# Mutating a minibinder against a replication initiator protein

The target was a bacterial replication initiator A N-terminal domain-containing protein.

Target sequence: MTDYMTTTTELPPYFFFPWFLLDMGLTLTAKLAYALLLDRARLSQLNGWTDEAGRVYIIFPIEKIAEMLGKSMTTAKNVLAELEAAGLIERKRQQFSKPNHIYVKLPDGQKFSRP

Starting binder sequence: MSLIERIEDLAERGEDKSAAMQLLDEFYESGEATKEEKERLADFAIDAARRTGSMLAKAIAKRAILDAYDDGDDELADRYNERLAS

In silico complex, binder last:
């Protein structure tokens, strides 16, 4: 059941989909994945989960990424490779089979305005 | 044209990223890719990324590096990383 948006409608929960993603040469699946990873990084930021340099990281298994996207493990791996190639994430291998840290990166601190 | 040749062609032209990524899914998902085919694709993608700056070629290269780590061939993955960064 749906209803019209009015001047008094409270919006449902949402997460950020940054405008710069629209201009990136990424697949739609990769754009969605980035926005979801950014939302998880925001939670890490709020919780203070940082490395020794103060960089926010997330621990997010590839299986969970695939589940959230409704895609296969292979597609999730391909999507992460796209994002890494674009410089939007960095994965750090951990020793002794520990889960990798994922660092979510943003374009340099220029003004972000809507088109 | 073979699957690997189709991927190479799209990566070289930098066009139709969705089609290229779909073919890349097929390449890895089937489990039929040989070590030789994986190495051919990795070599091509690294060279294309360095020659052209193609983000699609770089994505294919990054995927090959992940695959090599997943296979436990850390030495190969490290060599790919070094070539891609050089």
């Amino acid at each position: 059941m749906t209803d019209y948006m009015t001047t008094t409608t409270e919006l449902p929960p949402y997460f950020f989909f940054p405008w710069f993603l629209l201009d990136m040469g990424l697949t739609l699946t990769a754009k969605l994945a980035y926005a979801l990873l950014l939302d998880r990084a925001r939670l890490s930021q709020l919780n203070g989960w940082t490395d020794e340099a103060g960089r926010v990281y997330i621990i997010f298994p590839i299986e969970k990424i695939a589940e959230m996207l409704g895609k296969s493990m292979t597609t999730a791996k391909n999507v992460l490779a796209e994002l890494e190639a674009a410089g939007l994430i960095e994965r750090k291998r951990q020793q002794f089979s520990k889960p990798n840290h994922i660092y979510v990166k943003l374009p340099d601190g220029q003004k972000f305005s809507r088109p | 044209m073979s699957l690997i040749e189709r991927i190479e062609d799209l990566a070289e032209r930098g066009e139709d990223k969705s089609a290229a990524m779909q073919l890349l899914d097929e390449f890895y998902e089937s489990g039929e890719a040989t070590k030789e085919e994986k190495e051919r694709l990795a070599d091509f993608a690294i060279d294309a990324a360095r020659r052209t700056g193609s983000m699609l070629a770089k994505a294919i290269a990054k995927r090959a590096i992940l695959d090599a780590y997943d296979d436990g061939d850390d030495e190969l993955a490290d060599r790919y990383n070094e070539r891609l960064a050089s």

Every structure and binding outcome here was a computed prediction, not a measurement.

## Trial 1: Asn81→Arg

The binder's Asn81, in helix 5, had no lasting contact with the target. With arginine there, predicted affinity decreased sharply, and the starting design remained the running best. The variant could not be placed reliably on the target, and the contacts offered no explanation.

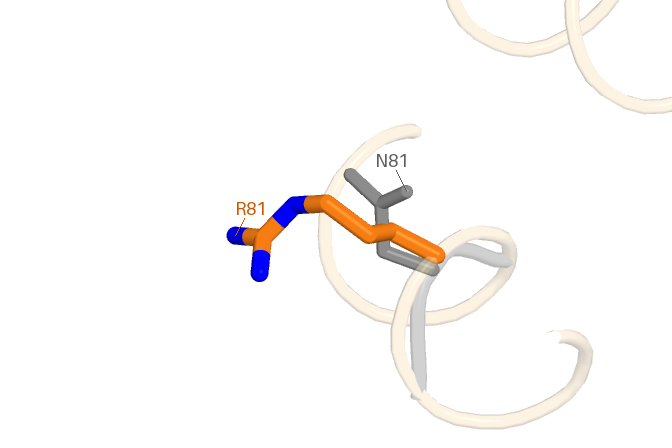
Asn81→Arg laid onto the earlier pose, with the old side chain gray, the new one orange, and no target residue (blue elsewhere) close enough to draw. Dashes in these pictures mark polar contacts in a single prediction; only those that persist from model to model count as bonds in the text.

## Trial 2: Lys62→Asn

In binder helix 4, Lys62 lay against the target's Ala81, Glu84 and Ala85 and formed a salt bridge with the glutamate. Asparagine was predicted to diminish binding greatly. No dependable complex emerged, perhaps because a short polar side chain could not cover two alanines as lysine's long carbon stem had.

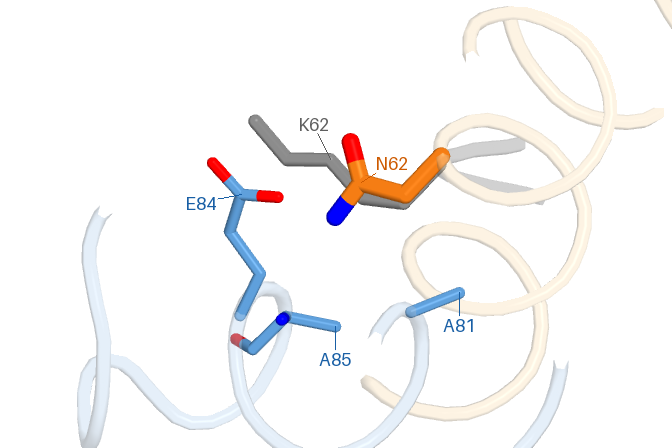
Lys62→Asn beside target Ala81, Glu84 and Ala85.

## Trial 3: Lys62→Ile

The same lysine, with its salt bridge and alanine contacts, next became isoleucine. This design was predicted to bind better and became the running best.

Ile62 touched the same target residues without the salt bridge. Elsewhere, the binder's Glu29 gained a hydrogen bond to target Ser72, while binder Arg63 and Leu66 lost some packing. Nonpolar cover for the alanines apparently mattered more here than pairing charges.

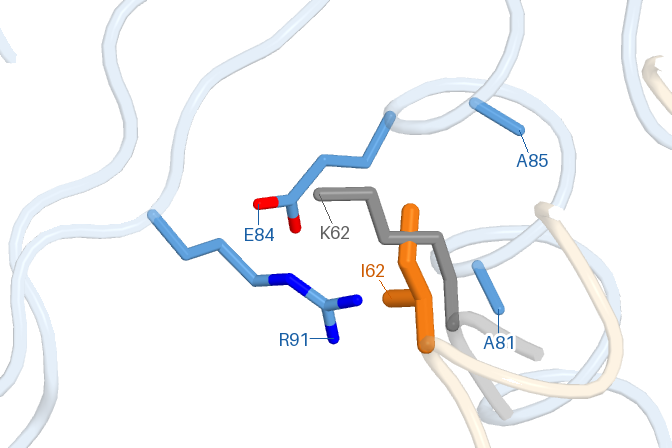
Lys62→Ile with target Ala81, Glu84, Ala85 and Arg91.

## Trial 4: Lys58→Phe

One helical turn away, the binder's Lys58 rested against target Ala85. The phenylalanine variant was predicted to bind far worse and was dropped. Its position on the target was uncertain, but a rigid ring may have fitted poorly where a flexible chain had lain.

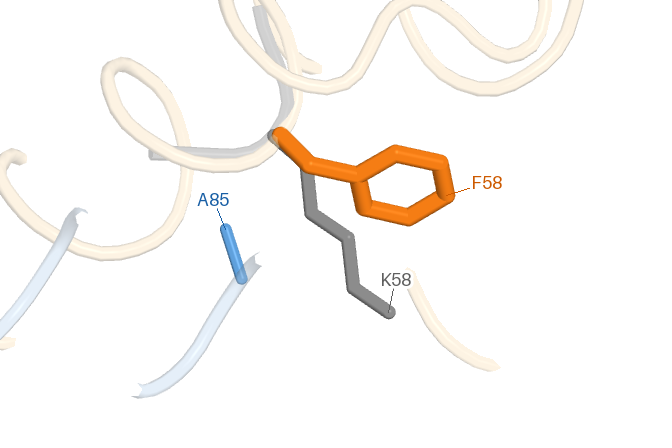
Lys58→Phe next to target Ala85.

## Trial 5: Leu24→Phe

Over in binder helix 2, Leu24 leaned on target Asn78. When it became phenylalanine, predicted affinity decreased steeply, so leucine stayed.

The ring still reached Asn78, but its neighbors suffered. Binder Met21 lost its packing against Asn78, Asp25 lost its packing against target Thr75, and Glu29 lost its hydrogen bond to target Thr74. The extra bulk probably unseated the helix.

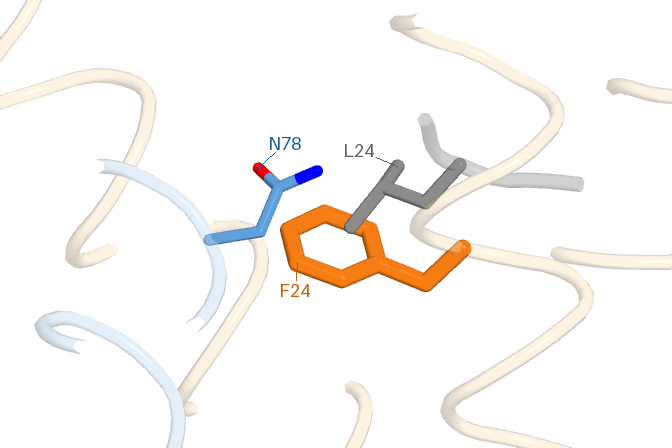
Leu24→Phe with target Asn78.

## Trial 6: Asp70→Gln

The binder's Asp70, in helix 4, only grazed target Lys77 in the running best, although the two had formed a salt bridge at the start. Glutamine was predicted to diminish binding severely and was not kept. There was no trustworthy complex to inspect, but the negative charge may have helped even without close contact.

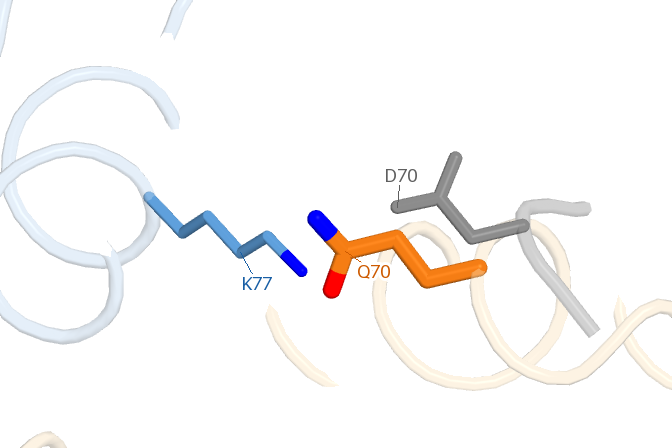
Asp70→Gln laid onto the earlier pose, near target Lys77.

## Trial 7: Tyr28→Gln

Tyr28, in binder helix 2, just brushed the target's Thr74 and Asn78. With glutamine instead, the design was predicted to bind much worse and was set aside. The modeling settled on no clear arrangement. Such light contacts hardly explained the loss, though the ring might have supported the binder's own surface.

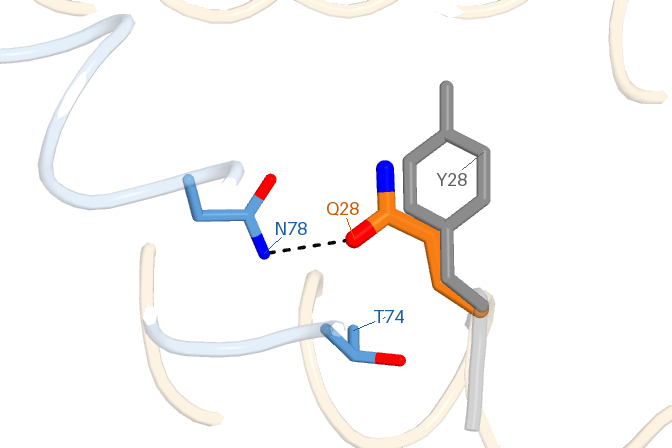
Tyr28→Gln beside target Thr74 and Asn78.

## Trial 8: Met55→Ile, Ala59→Trp and Tyr69→Trp

These mutations all fell in binder helix 4, where Met55 had touched target Ala85 and Ala86, Ala59 had met target Glu82, and Tyr69 had lain against target Arg93. Predicted affinity decreased greatly, and none was kept. The binder had no reliable placement. Tryptophan in an alanine's space could have caused crowding, but that change was never tested alone.

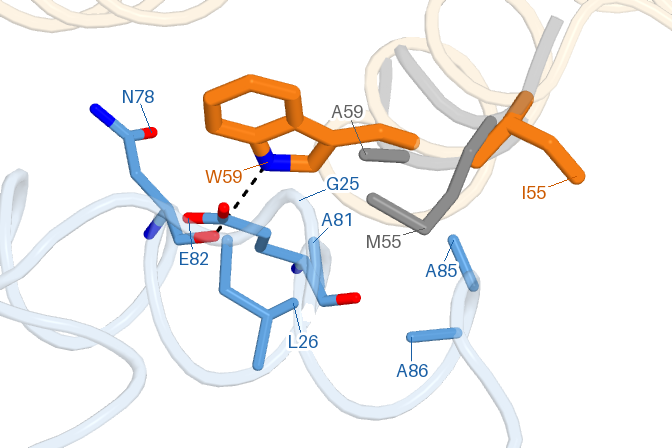
Ala59→Trp and Met55→Ile, with target residues including Glu82, Ala85 and Ala86.

## Trial 9: Ile62→Val, Arg63→Glu and Asp70→Asn

Binder Ile62 covered the target's Ala81, Glu84 and Ala85. Its neighbor Arg63 hydrogen-bonded to target Asn78 and pressed against the similarly charged target Lys77, which binder Asp70 skimmed. Together the mutations were predicted to diminish binding heavily, leaving the running best unchanged.

No convincing complex formed in the model. Glutamate might have been expected to suit Lys77, but any benefit seemed outweighed by what the three original side chains had provided.

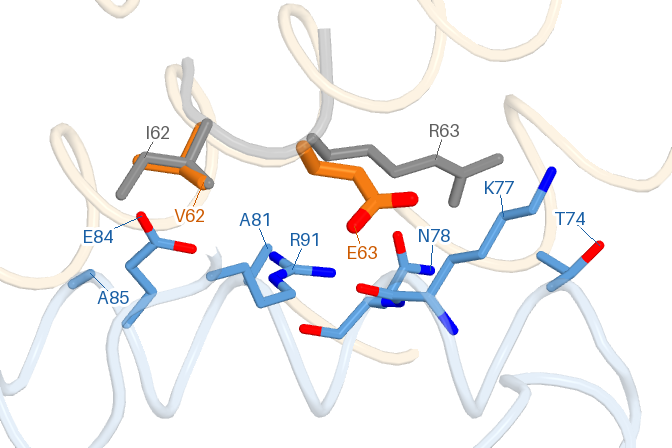
Ile62→Val and Arg63→Glu laid onto the earlier pose, with target residues including Lys77, Asn78, Ala81 and Ala85.

## Trial 10: Leu24→Lys, Met55→Tyr and Ile62→Val

Here three nonpolar binder residues changed: Leu24 by target Asn78, Met55 by target Ala85 and Ala86, and Ile62 over the patch around target Ala81. The variant was predicted to bind far worse and was discarded. With its placement unresolved, the effects of added charge, added bulk and a trimmed side chain could not be separated.

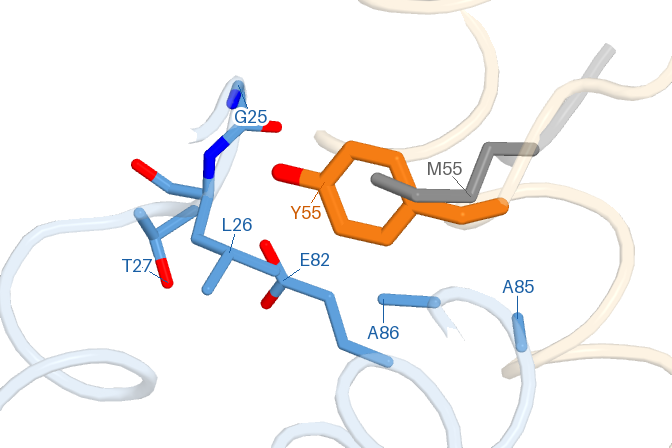
Met55→Tyr laid onto the earlier pose, with target residues including Gly25, Glu82, Ala85 and Ala86.

## Trial 11: Met55→Tyr, Arg63→Glu and Asp70→Glu

This combination again replaced binder Met55, beside the target's alanines, along with binder Arg63 and Asp70, both near target Lys77. It brought a large decrease in predicted affinity and was not retained. The bound arrangement was again uncertain. Both designs carrying Arg63→Glu had fared badly, but neither isolated that mutation.

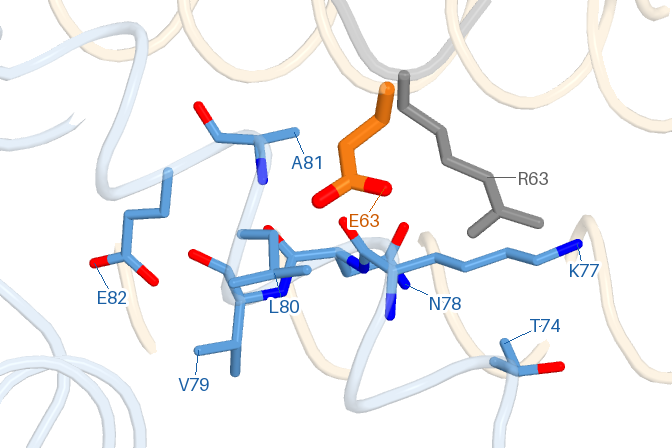
Arg63→Glu laid onto the earlier pose, with target residues including Thr74, Lys77, Asn78 and Ala81.

## Trial 12: Glu29→Ile

Glu29, in binder helix 2, hydrogen-bonded to the target's Ser72 and Thr74. Isoleucine was predicted to diminish binding sharply, so glutamate stayed.

Ile29 rested against Thr74, and binder Arg63 regained packing against target Asn78. A hydrocarbon side chain cannot accept hydrogen bonds, however, and these hydroxyl-bearing target residues probably needed a polar partner.

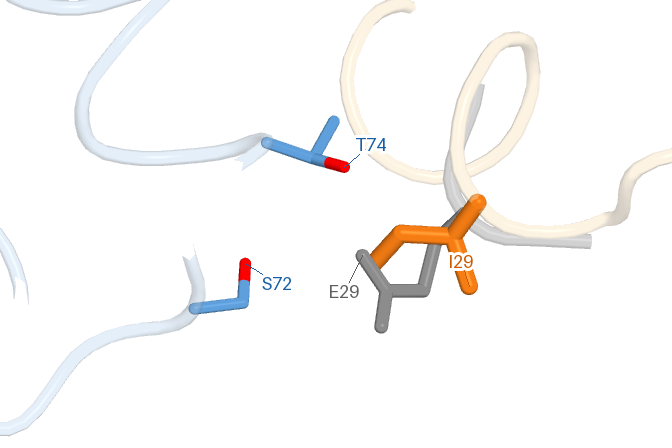
Glu29→Ile with target Ser72 and Thr74.

## Trial 13: Lys17→Thr, Met21→His and Tyr28→Thr

Along binder helix 2, Lys17 touched target Gly25, Met21 lay against target Thr27 and Asn78, and Tyr28 brushed target Thr74 and Asn78. The triple mutant was predicted to bind much worse and went no further.

Thr17 scarcely reached Gly25, His21 met target Glu82, and Thr28 hydrogen-bonded to Asn78. Binder Leu24 and Ala59 lost their packing, and Glu29 switched its hydrogen bond from target Thr74 to Thr75. This trial alone could not assign the blame.

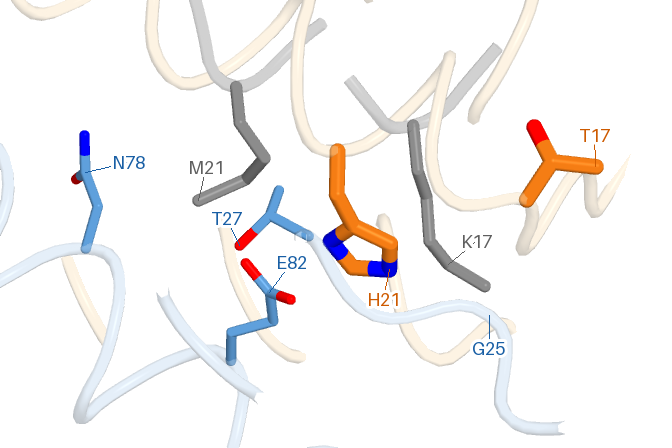
Met21→His and Lys17→Thr with target Gly25, Thr27, Asn78 and Glu82.

## Trial 14: Lys17→Thr

Now only binder Lys17 changed, where it had touched Gly25 in a target loop. Predicted affinity increased, and Thr17 joined Ile62 in the running best.

Threonine made only glancing contact with the target's Gly25, Thr27 and Glu82, and binder Ala59 lost its packing against Glu82, so the contacts did not explain the gain. The result did suggest that the previous loss came from Met21→His, Tyr28→Thr or both.

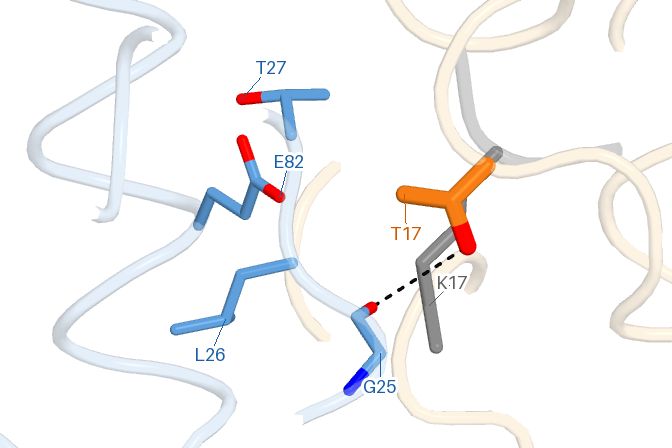
Lys17→Thr with target Gly25, Leu26, Thr27 and Glu82.

## Trial 15: Tyr28→Glu

Binder Tyr28, still in light contact with target Thr74 and Asn78, became glutamate. This design was predicted to bind far worse and was abandoned.

Yet Glu28 sat against Thr74 and hydrogen-bonded to Asn78, while binder Arg63 gained a hydrogen bond to the Thr74 backbone. These new contacts presumably could not repay the loss of the ring, or the cost of drawing a charge out of water.

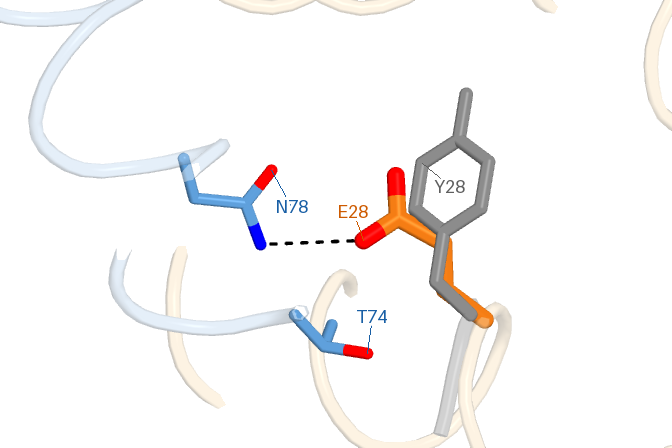
Tyr28→Glu beside target Thr74 and Asn78.

## Trial 16: Tyr28→Phe

Phenylalanine kept that ring near target Thr74 and Asn78 and removed only the hydroxyl. Predicted affinity decreased, less severely than with glutamate, and tyrosine stayed.

Phe28 just skimmed Thr74. Binder Asp25 traded its hydrogen bond to Asn78 for one to the backbone of target Thr75, and Glu29 lost its bond to target Ser72, although binder Ala59 and Leu66 regained packing. The ring seemed to supply part of tyrosine's value, with the hydroxyl perhaps steadying nearby polar contacts.

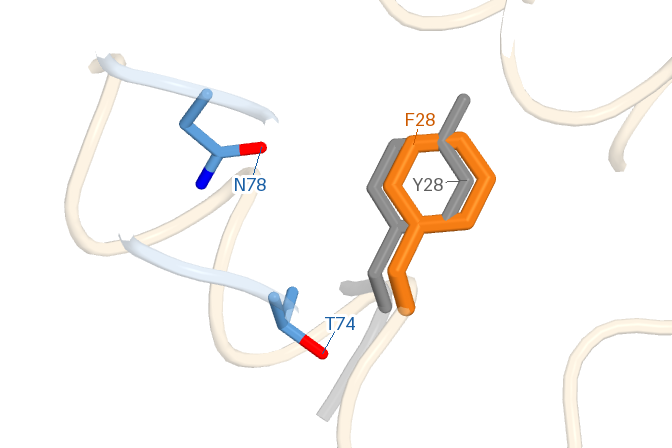
Tyr28→Phe beside target Thr74 and Asn78.

## Trial 17: Thr17→Gln, Met55→Leu and Tyr69→Asp

Binder Thr17 grazed target Gly25, Thr27 and Glu82. In binder helix 4, Met55 touched target Ala85, and Tyr69 lay against target Arg93. Together these mutations were predicted to boost binding, and all three entered the running best.

Gln17 hydrogen-bonded to Glu82, while Leu55 made only faint contact with Ala85. Asp69 formed a salt bridge with Arg93, as did Asp78 in binder helix 5. Glutamine's longer reach and the acids around the arginine plausibly helped, though no mutation could be credited alone.

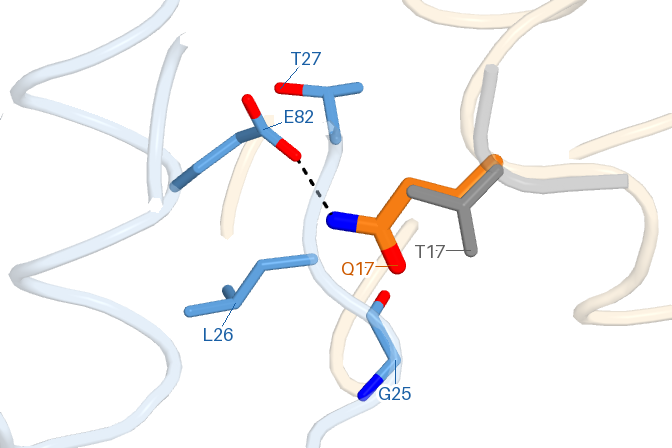
Thr17→Gln with target Gly25, Leu26, Thr27 and Glu82.

## Trial 18: Gln17→Tyr, Tyr28→Phe and Glu29→Asp

In the binder, Gln17 hydrogen-bonded to target Glu82, Tyr28 brushed target Thr74 and Asn78, and Glu29 hydrogen-bonded to Thr74. With all three replaced, the design was predicted to bind worse and was not adopted.

Tyr17 spread across the target's Gly25, Leu26, Thr27 and Glu82 but lacked the hydrogen bond. Phe28 only grazed Thr74, Asp29 preserved the bond to it, and binder Arg63 no longer crowded the charge of target Lys77. Losing the tyrosine hydroxyl had already hurt on its own and may have contributed again.

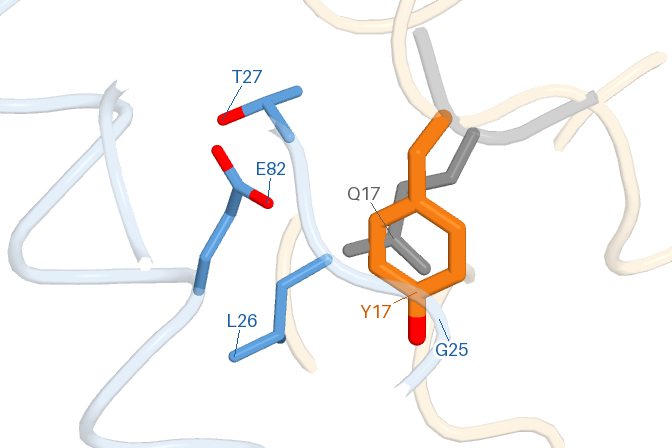
Gln17→Tyr with target Gly25, Leu26, Thr27 and Glu82.

## Lys17→Gln, Met55→Leu, Lys62→Ile and Tyr69→Asp together

The best design overall came from trial 17. It carried these four mutations and was predicted to bind far better than the start, with a confidently modeled interface.

Final binder sequence: MSLIERIEDLAERGEDQSAAMQLLDEFYESGEATKEEKERLADFAIDAARRTGSLLAKAIAIRAILDADDDGDDELADRYNERLAS

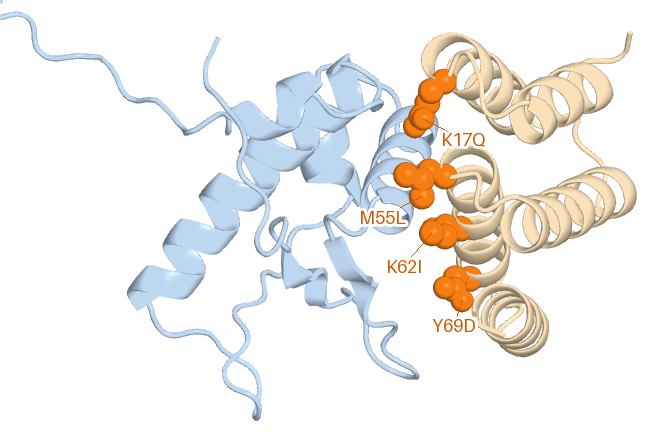
The whole final complex, with the target pale blue, the binder pale orange and the side chains that differ from the start as orange spheres.

So what did this target want? The predictions favored an interface carried by binder helices 2 and 4. On helix 2, they favored glutamine at 17 facing target Glu82, with the nonpolar Met21 and Leu24 against target Asn78. Binder Asp25 and Glu29 supplied hydrogen-bond acceptors for the target's Thr75, Asn78 and Thr74. Position 28 did best as tyrosine, despite its light contact.

On helix 4, they favored isoleucine at 62 over target Ala81 and Ala85, flanked by the binder's flexible Lys58, Arg63 bonded to target Asn78, and Leu66 against target Arg91. Acids at binder positions 69 and 78 complemented target Arg93, and another at 70 met target Lys77.

The predictions argued against phenylalanine at binder positions 24 and 58, a short polar residue at 62, a nonpolar one at 29, a neutral one at 70 and arginine at 81. They also showed that added contacts did not guarantee higher predicted affinity, and that a residue with little contact was not necessarily free to change.